Changing an antibody Fv against a DUF3806 protein

The target is a DUF3806 domain-containing protein from Bacillota.

Target sequence (residues named without a prefix): MNIKETIDFCISSAIKLGREVYNENLDFSDESIQTVKEILDGYHERYLHPENDNGLIKNRVNTYAHVFGIYVGEVLIRKSGGSYAWKDTEYGIVLAKDEKNIINPVGKASKQIVNGVEGGDDIKSFFDVATAIIRGEFLS

Starting Fv (heavy chain H: and light chain L:, each numbered sequentially): VH: QVQLVQSGAEVKKPGASVKVSCKASGYTFTSFFIHWVRQAPGQGLEWMGRISPKDGDTKYAPRLQDRVTMTRDTSTSTVYMELSSLRSEDTAVYYCARANELSLGYWGQGTTVTVSS VL: DVVMTQSPLSLPVTLGQPASISCKSSQSFPEEVGISGINWFQQRPGQSPRRLIYEVDVRDSGVPDRFSGSGSGTDFTLKISRVEAEDVGVYYCMQSWFSPYTFGQGTRLEIK

Backbone model:
């Protein structure tokens, strides 16, 4: 499956799970990122307690990290006005403006599922910082 | 313990309507969708649709959408499925089932609806 | 509608022997990048369906480990490693990714 097909399936999966499992509308708004944070927080609990879901999350971290990480990345790319694009690298699918300006929402989602939010591994905080980077708010 | 308890058997004439109830217990009623699935005698399973108990949002199988209505009453933790303009082909066991993931993890005992003249 | 085609439709099996049920879909389900929504149910005589497997290969709580699921793309399989008398019934696959949800025709498992 090529990168475009992968991205499309992950976004469709995120929206489907949001609506059909969590009764939430993932509508590409900034507010929907809080919903994603809450979903990933729940996945961390299931990661720590695999007996409660017969290992679904623990055995499929990469799948769910791609699903929700790529959704978050799509919200970010829409905010970038075309300056960032999806890029497939040896280290995974990322958003890139150029070689030095890379945003990795899949990696962040994976860290939140595995490590939880202790130590600031929160997808919402990541999104806020990434948004500021995209808007140039960290440059003076 | 999750339980879905359905209303009793119904005998109806063609052209009538039937309303089957599904009372949920053992979990937070508003957190999970309720689906309806039917099974004609000696036949397989047919998905009819689902309802969100939280906000009442519904999605129906296209084949049935003109005749099926699903509602809920959060004060009694109960979902209802109403099928109108009944035909002999609507004779079936009707099941409610609770969503769990993208799946149907818990099933009611079934309600037999017989449509005969 | 996505068509789920089961084979065989009738499956006589000797006690203690393995059994295998195929489910083929008219649409592809790429598990590696999304959620497949492939499920297996058992319906014992006179009973409601019982979920055995969801998400292709995740066994539901209380389901014996002799049941397993596998597959990808359009081809999915339910296996019973050693059939027991209590396994008599009809087995259905179901897809819950596309609307409407659709079931296979069912496979009747019988002890010969």
């Amino acid at each position: 499956m090529n990168i475009k097909e992968t991205i499309d399936f992950c976004i469709s999966s995120a929206i489907k799970l949001g609506r059909e499992v969590y009764n939430e509308n993932l509508d590409f708004s900034d507010e929907s990122i809080q919903t994603v944070k809450e979903i990933l927080d729940g996945y961390h609990e299931r990661y720590l307690h695999p007996e409660n879901d017969n290992g679904l999350i623990k055995n499929r971290v990469n799948t769910y990290a791609h699903v929700f990480g790529i959704y978050v990345g799509e919200v970010l790319i829409r905010k970038s006005g075309g300056s960032y694009a999806w890029k497939d690298t040896e280290y995974g699918i990322v958003l890139a403006k150029d070689e030095k300006n890379i945003i990795n929402p899949v990696g962040k989602a994976s860290k939140q599922i595995v490590n939880g939010v202790e130590g600031g591994d929160d997808i919402k905080s990541f999104f806020d910082v990434a948004t500021a980077i995209i808007r140039g708010e960290f440059l003076s | 313990q999750v339980q879905l308890v359905q209303s009793g058997a119904e005998v109806k004439k063609p052209g009538a309507s039937v309303k089957v109830s599904c009372k949920a217990s053992g979990y937070t009623f508003t957190s999970f969708f309720i689906h309806w699935v039917r099974q004609a005698p000696g036949q397989g399973l047919e998905w009819m649709g689902r309802i969100s108990p939280k906000d009442g949002d519904t999605k129906y199988a296209p084949r049935l959408q003109d005749r099926v209505t699903m509602t809920r009453d959060t004060s009694t933790s109960t979902v209802y499925m109403e099928l109108s303009s009944l035909r002999s082909e609507d004779t079936a066991v009707y099941y409610c089932a609770r969503a769990n993931e993208l799946s149907l993890g818990y099933w009611g005992q079934g309600t037999t609806v017989t449509v005969s003249s | 509608d996505v068509v789920m085609t089961q084979s065989p439709l009738s499956l006589p099996v000797t006690l203690g022997q393995p059994a295998s049920i195929s489910c083929k879909s008219s649409q592809s389900f790429p598990e590696e990048v999304g959620i497949s929504g492939i499920n297996w149910f058992q319906q014992r005589p006179g009973q409601s369906p019982r979920r055995l497997i969801y998400e292709v290969d995740v066994r539901d709580s209380g389901v014996p480990d002799r049941f397993s699921g596998s597959g990808s793309g359009t081809d999915f399989t339910l296996k019973i490693s050693r059939v027991e008398a209590e396994d008599v019934g009809v087995y259905y696959c179901m897809q819950s990714w596309f609307s409407p949800y659709t079931f296979g025709q069912g496979t009747r498992l019988e002890i010969k």

All structures and binding outcomes here are computed predictions, not laboratory measurements.

1. What does threonine in place of L:Val58, in CDR-L2, do? Result: Predicted binding is reduced, so valine stays. Valine only grazes the target's Asp53, Asn54, Leu56 and Arg60, whereas threonine hydrogen-bonds to Arg60. However, the binder shifts and H:Phe33 trades its packing against Arg19 and Asn23 for Val21, so the rearrangement may cost more than the new bond provides.

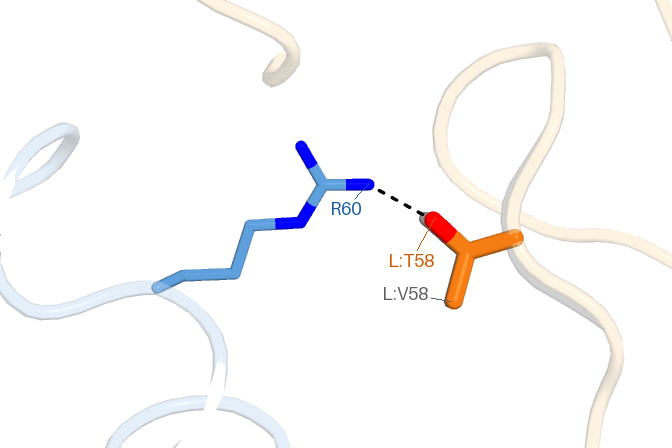
Threonine (orange) in place of L:Val58 (gray), with the target's Arg60 (blue) and the old binder laid onto the new pose. Each close-up shows one of several predicted models, with close polar atoms joined by dashes; the text follows the consensus of the predictions, so the two can differ.

2. How does methionine in place of H:Asp57, in CDR-H2, fare? Result: It ranks lower than the starting design. Aspartate lies against Arg19 and forms a salt bridge with it, while uncharged methionine merely brushes Asn23. H:Leu102 also loses contact with Lys16. The missing charge pair is a likely cause.

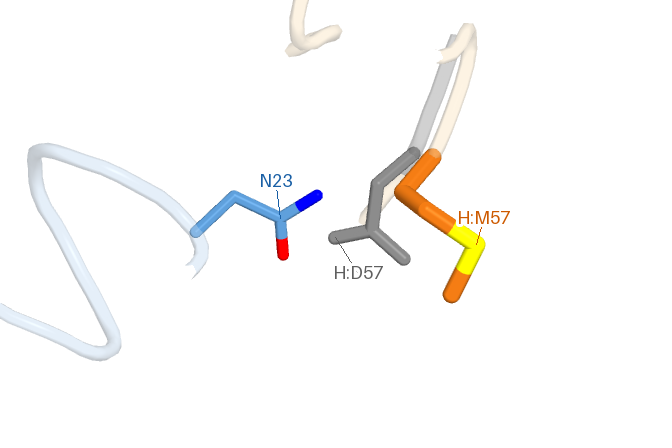
Methionine in place of H:Asp57, with the target's Asn23 and the old binder overlaid on the new pose.

3. What about leucine in place of H:Asp57? Result: Predicted binding is greatly reduced, and aspartate stays. Leucine finds no lasting partner, and a new hydrogen bond from L:Glu55 to Tyr64 does not compensate. Both hydrophobic replacements give up the Arg19 salt bridge, though the contacts do not explain why leucine costs more.

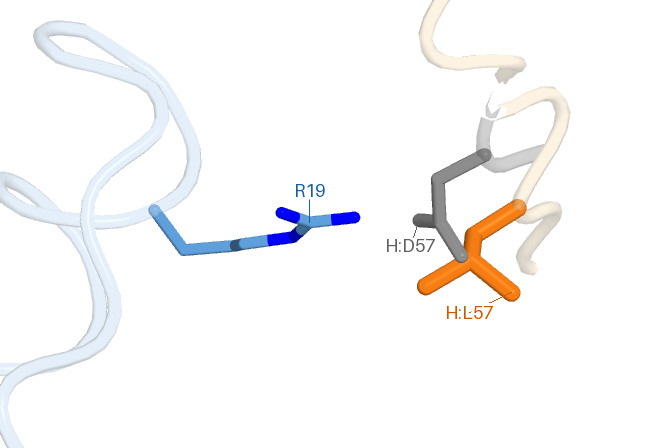
Leucine in place of H:Asp57, with the target's Arg19.

4. What happens with arginine in place of H:Lys59, also in CDR-H2? Result: Predicted binding is essentially unchanged, and lysine is kept. Its salt bridge with Glu20 disappears, and arginine, despite having the same charge, makes no stable contact. That bridge may therefore contribute little.

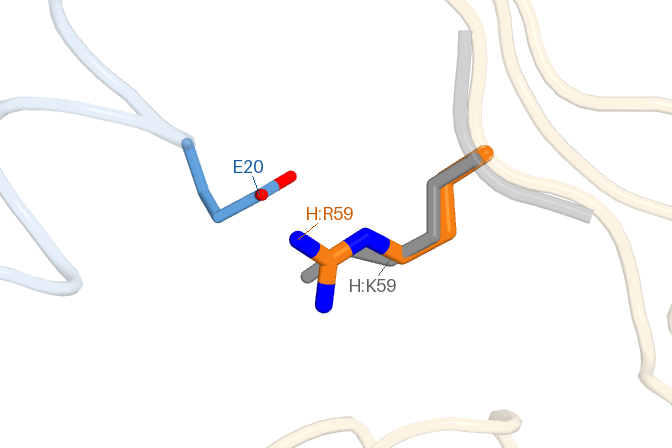
Arginine in place of H:Lys59, with the target's Glu20.

5. How does lysine in place of H:Leu102, in CDR-H3, compare? Result: The design is far less likely to bind, by the model. Leucine nestles against Lys16, Leu17 and Val21 on a target helix. The lysine variant cannot be placed reliably, plausibly because a positive charge suits neither this hydrophobic patch nor neighboring Lys16.

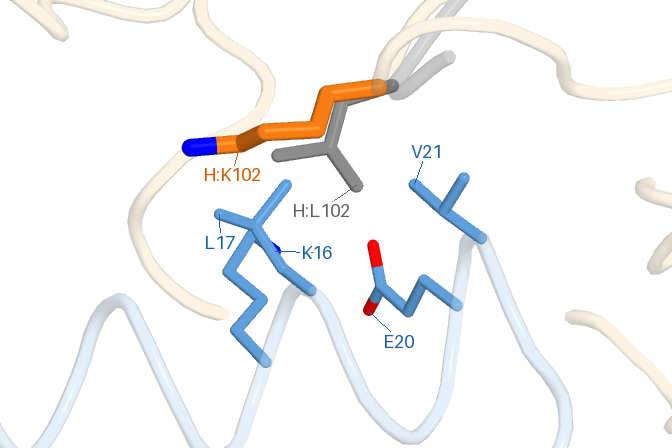
Lysine in place of H:Leu102, with the target's Lys16, Leu17, Glu20 and Val21.

6. What follows from lysine in place of L:Val33, in CDR-L1? Result: The change is computed to be unfavorable. Valine rests against Phe9, whereas lysine only skims Thr6 and Phe9, and the binder moves, rearranging heavy-chain contacts too. A compact nonpolar side chain probably suits this aromatic surface better than a long, charged one.

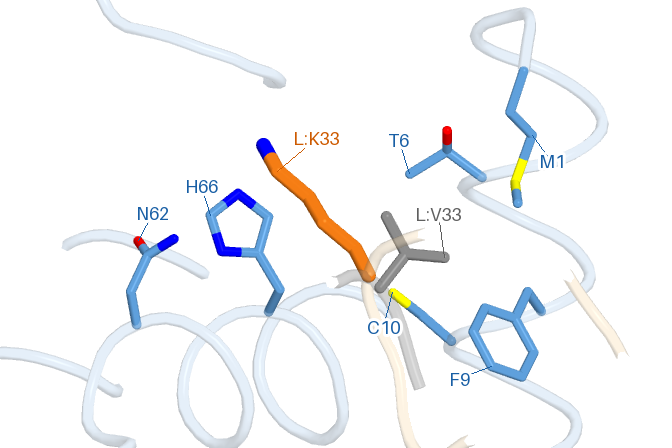
Lysine in place of L:Val33, with target residues including Thr6, Phe9, Cys10 and His66.

7. What is the effect of serine in place of H:Asp55, in CDR-H2? Result: The design ranks far worse. Aspartate forms a salt bridge with Arg19, which neutral serine cannot do. That pairing may help hold the starting pose, but the variant's modelled complex is too uncertain to show what happens without it.

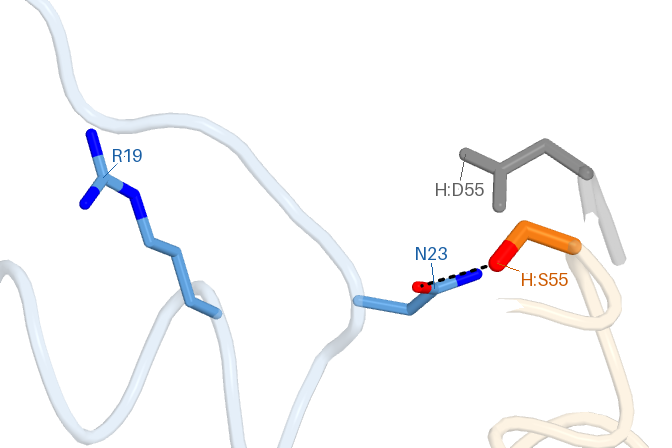
Serine in place of H:Asp55, with the target's Arg19 and Asn23.

8. How does histidine in place of H:Phe33, in CDR-H1, perform? Result: It ranks about the same and is not adopted. Phenylalanine lies against Arg19, Glu20 and Asn23. The smaller, polar ring keeps the Glu20 contact and hydrogen-bonds to Asn23, while H:Asp57 stops packing against Arg19. Gains and losses appear to balance.

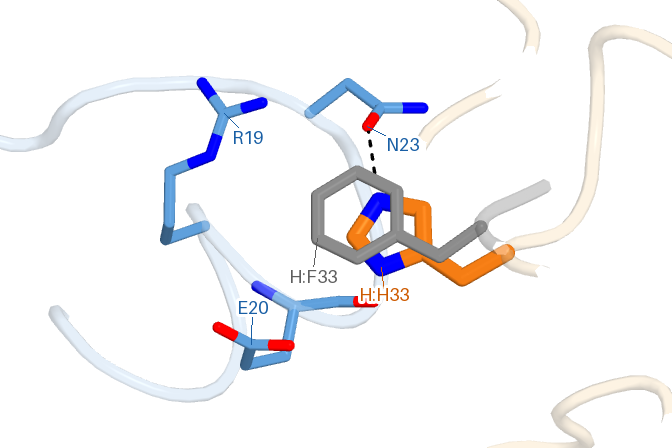
Histidine in place of H:Phe33, with the target's Arg19, Glu20 and Asn23.

9. What does tyrosine in place of H:Lys54, in CDR-H2, do? Result: Predicted binding is reduced, leaving the start as the best design so far. Lysine touches Asn23 and pairs its charge with Glu24, while tyrosine scarcely reaches Asn23. The salt bridge from H:Asp55 to Arg19 also goes, so weaker charge pairing along this loop may be responsible.

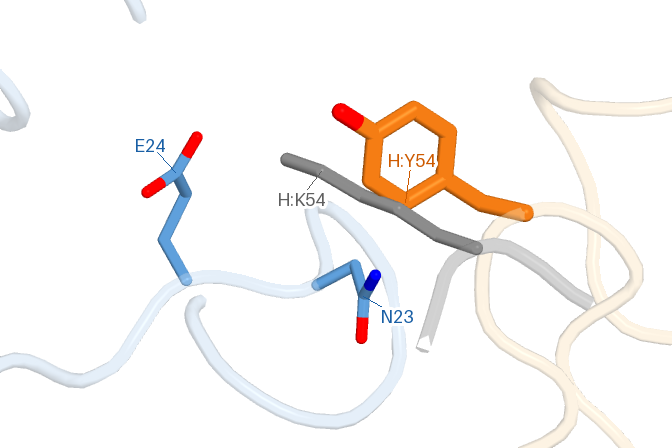
Tyrosine in place of H:Lys54, with the target's Asn23 and Glu24.

10. What about leucine in place of H:Phe33, in CDR-H1? Result: Predicted binding is improved, making this the best design so far. Leucine settles against hydrophobic Val21 instead of Arg19, Glu20 and Asn23, and the binder shifts. H:Phe32 now meets Arg46, and H:Arg50 leaves the like-charged Arg19, exchanging its Glu20 salt bridge for a hydrogen bond to that residue's backbone. The aliphatic side chain may fit this new pose better than a ring does.

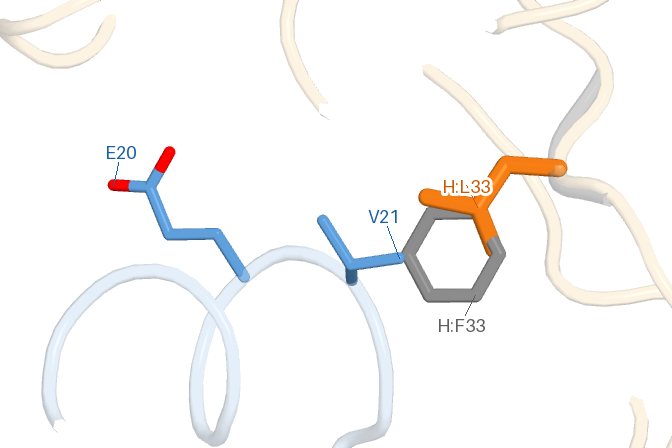
Leucine in place of H:Phe33, with the target's Glu20 and Val21 and the old binder overlaid on the new pose.

11. With H:Leu33 carried forward, how does tryptophan in place of L:Glu32, in CDR-L1, fare? Result: Predicted binding is about level, so glutamate stays. Its contacts with Met1 and Phe9 give way to tryptophan's with His66, and H:Leu102 loses Lys16. The large ring seems only to exchange one patch for another.

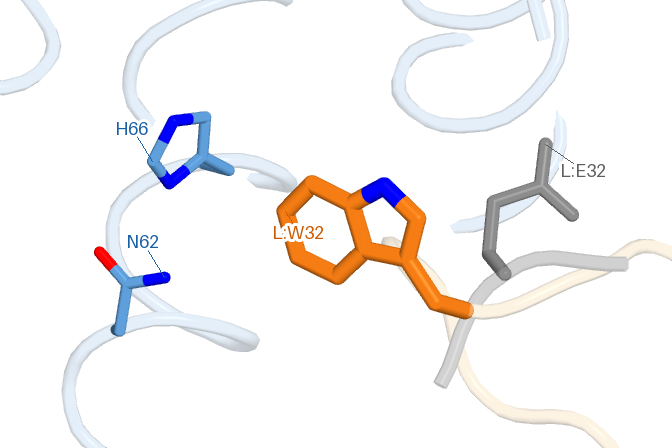
Tryptophan in place of L:Glu32, with the target's Asn62 and His66 and the old binder overlaid on the new pose.

12. What happens with proline in place of H:Asp55, in CDR-H2? Result: The change is computed to be strongly unfavorable. Aspartate now only grazes Asn23, proline has no consistent contact, and H:Tyr106 loses a hydrogen bond to the Glu51 backbone. These differences hardly explain so large a drop. Since serine also ranks far lower here, aspartate may support the loop's shape.

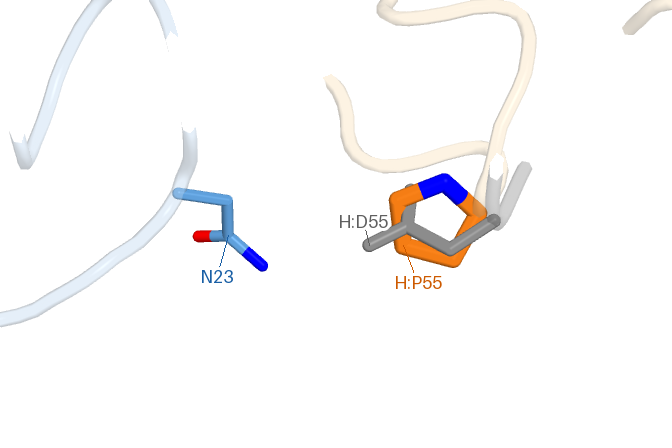
Proline in place of H:Asp55, with the target's Asn23.

13. What is the effect of glutamine in place of L:Pro30, in CDR-L1? Result: The design ranks higher and becomes the best design so far. In the shifted pose, proline has no lasting contact with the target, whereas glutamine packs against Phe9. Its longer, flexible side chain probably spans the gap to the ring.

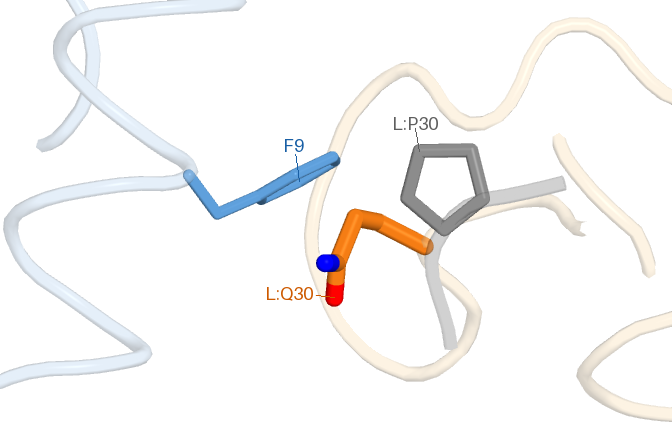
Glutamine in place of L:Pro30, with the target's Phe9.

14. With L:Gln30 also carried forward, how does tyrosine in place of H:Leu33 compare? Result: Predicted binding is sharply reduced, and leucine stays. Tyrosine lies against Glu20 rather than Val21. H:Arg50 loses its bond to the Glu20 backbone, H:Asp57 leaves Asn23 and H:Glu101 leaves Leu17, although the light chain gains contacts. The bulky ring seems to disturb the fit that leucine allows.

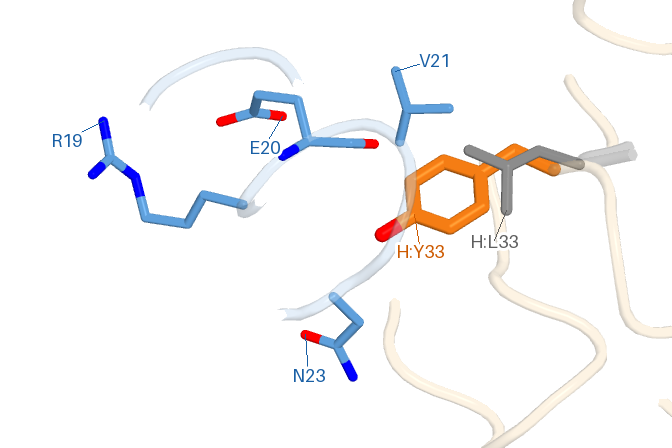
Tyrosine in place of H:Leu33, with the target's Arg19, Glu20, Val21 and Asn23.

15. What follows from glutamate in place of H:Asn100, in CDR-H3? Result: The design is more likely to bind, by the model, and the change is kept. Asparagine hydrogen-bonds to Asn54 and the Asp53 backbone and touches Leu56. Glutamate gives up those bonds and rests against Asp53 and Leu56, while L:Asp60 gains a hydrogen bond to Asn54 and L:Trp97 meets Ser12. With acidic Asp53 so close, overall fit is a likelier explanation than charge.

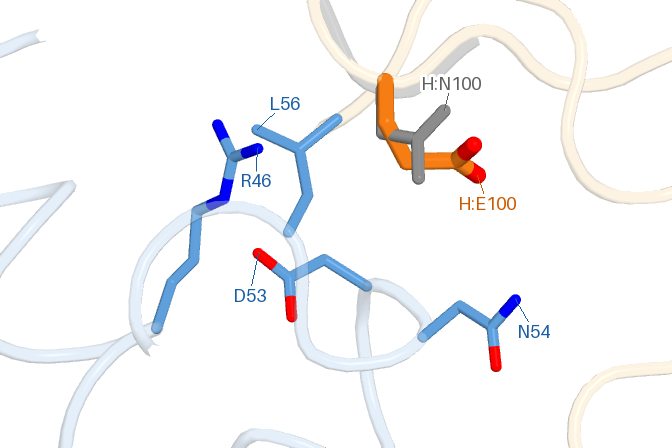
Glutamate in place of H:Asn100, with the target's Arg46, Asp53, Asn54 and Leu56.

16. How does phenylalanine in place of H:Glu100 perform? Result: It ranks worse, so glutamate remains. Phenylalanine loses the packing against Asp53 and Leu56 and finds no stable substitute. The binder moves, taking H:Phe32 off Arg46 and Asp53 and returning H:Arg50 close to Arg19. The rigid ring may fit poorly beside this target loop.

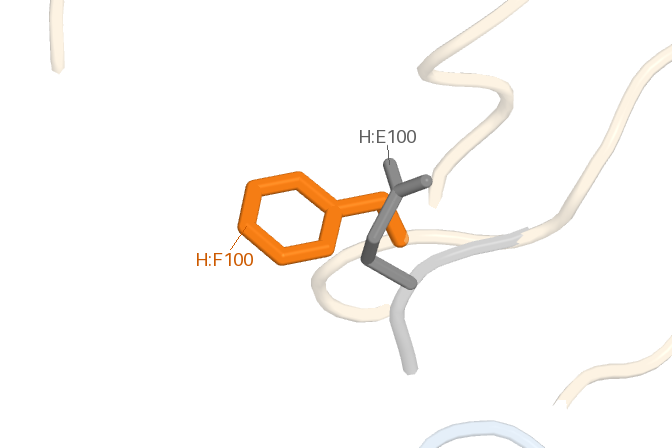
Phenylalanine in place of H:Glu100, with the old binder overlaid on the new pose.

The best design overall combines leucine in place of H:Phe33, glutamine in place of L:Pro30 and glutamate in place of H:Asn100. It ranks far higher than the start, and its interface is predicted with confidence.

Final sequence: VH: QVQLVQSGAEVKKPGASVKVSCKASGYTFTSFLIHWVRQAPGQGLEWMGRISPKDGDTKYAPRLQDRVTMTRDTSTSTVYMELSSLRSEDTAVYYCARAEELSLGYWGQGTTVTVSS VL: DVVMTQSPLSLPVTLGQPASISCKSSQSFQEEVGISGINWFQQRPGQSPRRLIYEVDVRDSGVPDRFSGSGSGTDFTLKISRVEAEDVGVYYCMQSWFSPYTFGQGTRLEIK

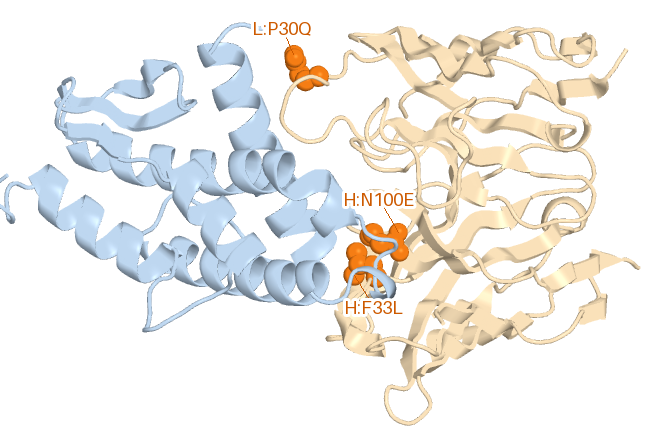
The whole final complex, with the target pale blue, the binder pale orange and the side chains that differ from the start as orange spheres.

The predictions favor aliphatic side chains against the target's hydrophobic helix face, with H:Leu33 on Val21 and H:Leu102 on Leu17. They also favor flexible polar side chains long enough to pack, with L:Gln30 on Phe9 and H:Glu100 on Asp53 and Leu56. Aspartate is preferred at H:55 and H:57, which end up beside Asn23, and compact, nonpolar valine at L:33, against Thr6, Cys10 and His66.

Other positions carry much of the modelled interface, though no trial tests them. Acidic H:Glu101 and L:Glu55 pair with Arg46 and Arg60 and hydrogen-bond to target tyrosines. Hydrophobic L:Ile35 covers Ser13, Tyr64 and Val67, and L:Trp97 lies along Phe9, Ser12, Ser13 and Lys16.

The predictions most strongly disfavor lysine at H:102, serine or proline at H:55, leucine at H:57 and tyrosine at H:33. They also go against methionine at H:57, tyrosine at H:54, phenylalanine at H:100, lysine at L:33 and threonine at L:58. A new hydrogen bond alone does not ensure better predicted binding, so each change is best judged by what it does to the whole pose.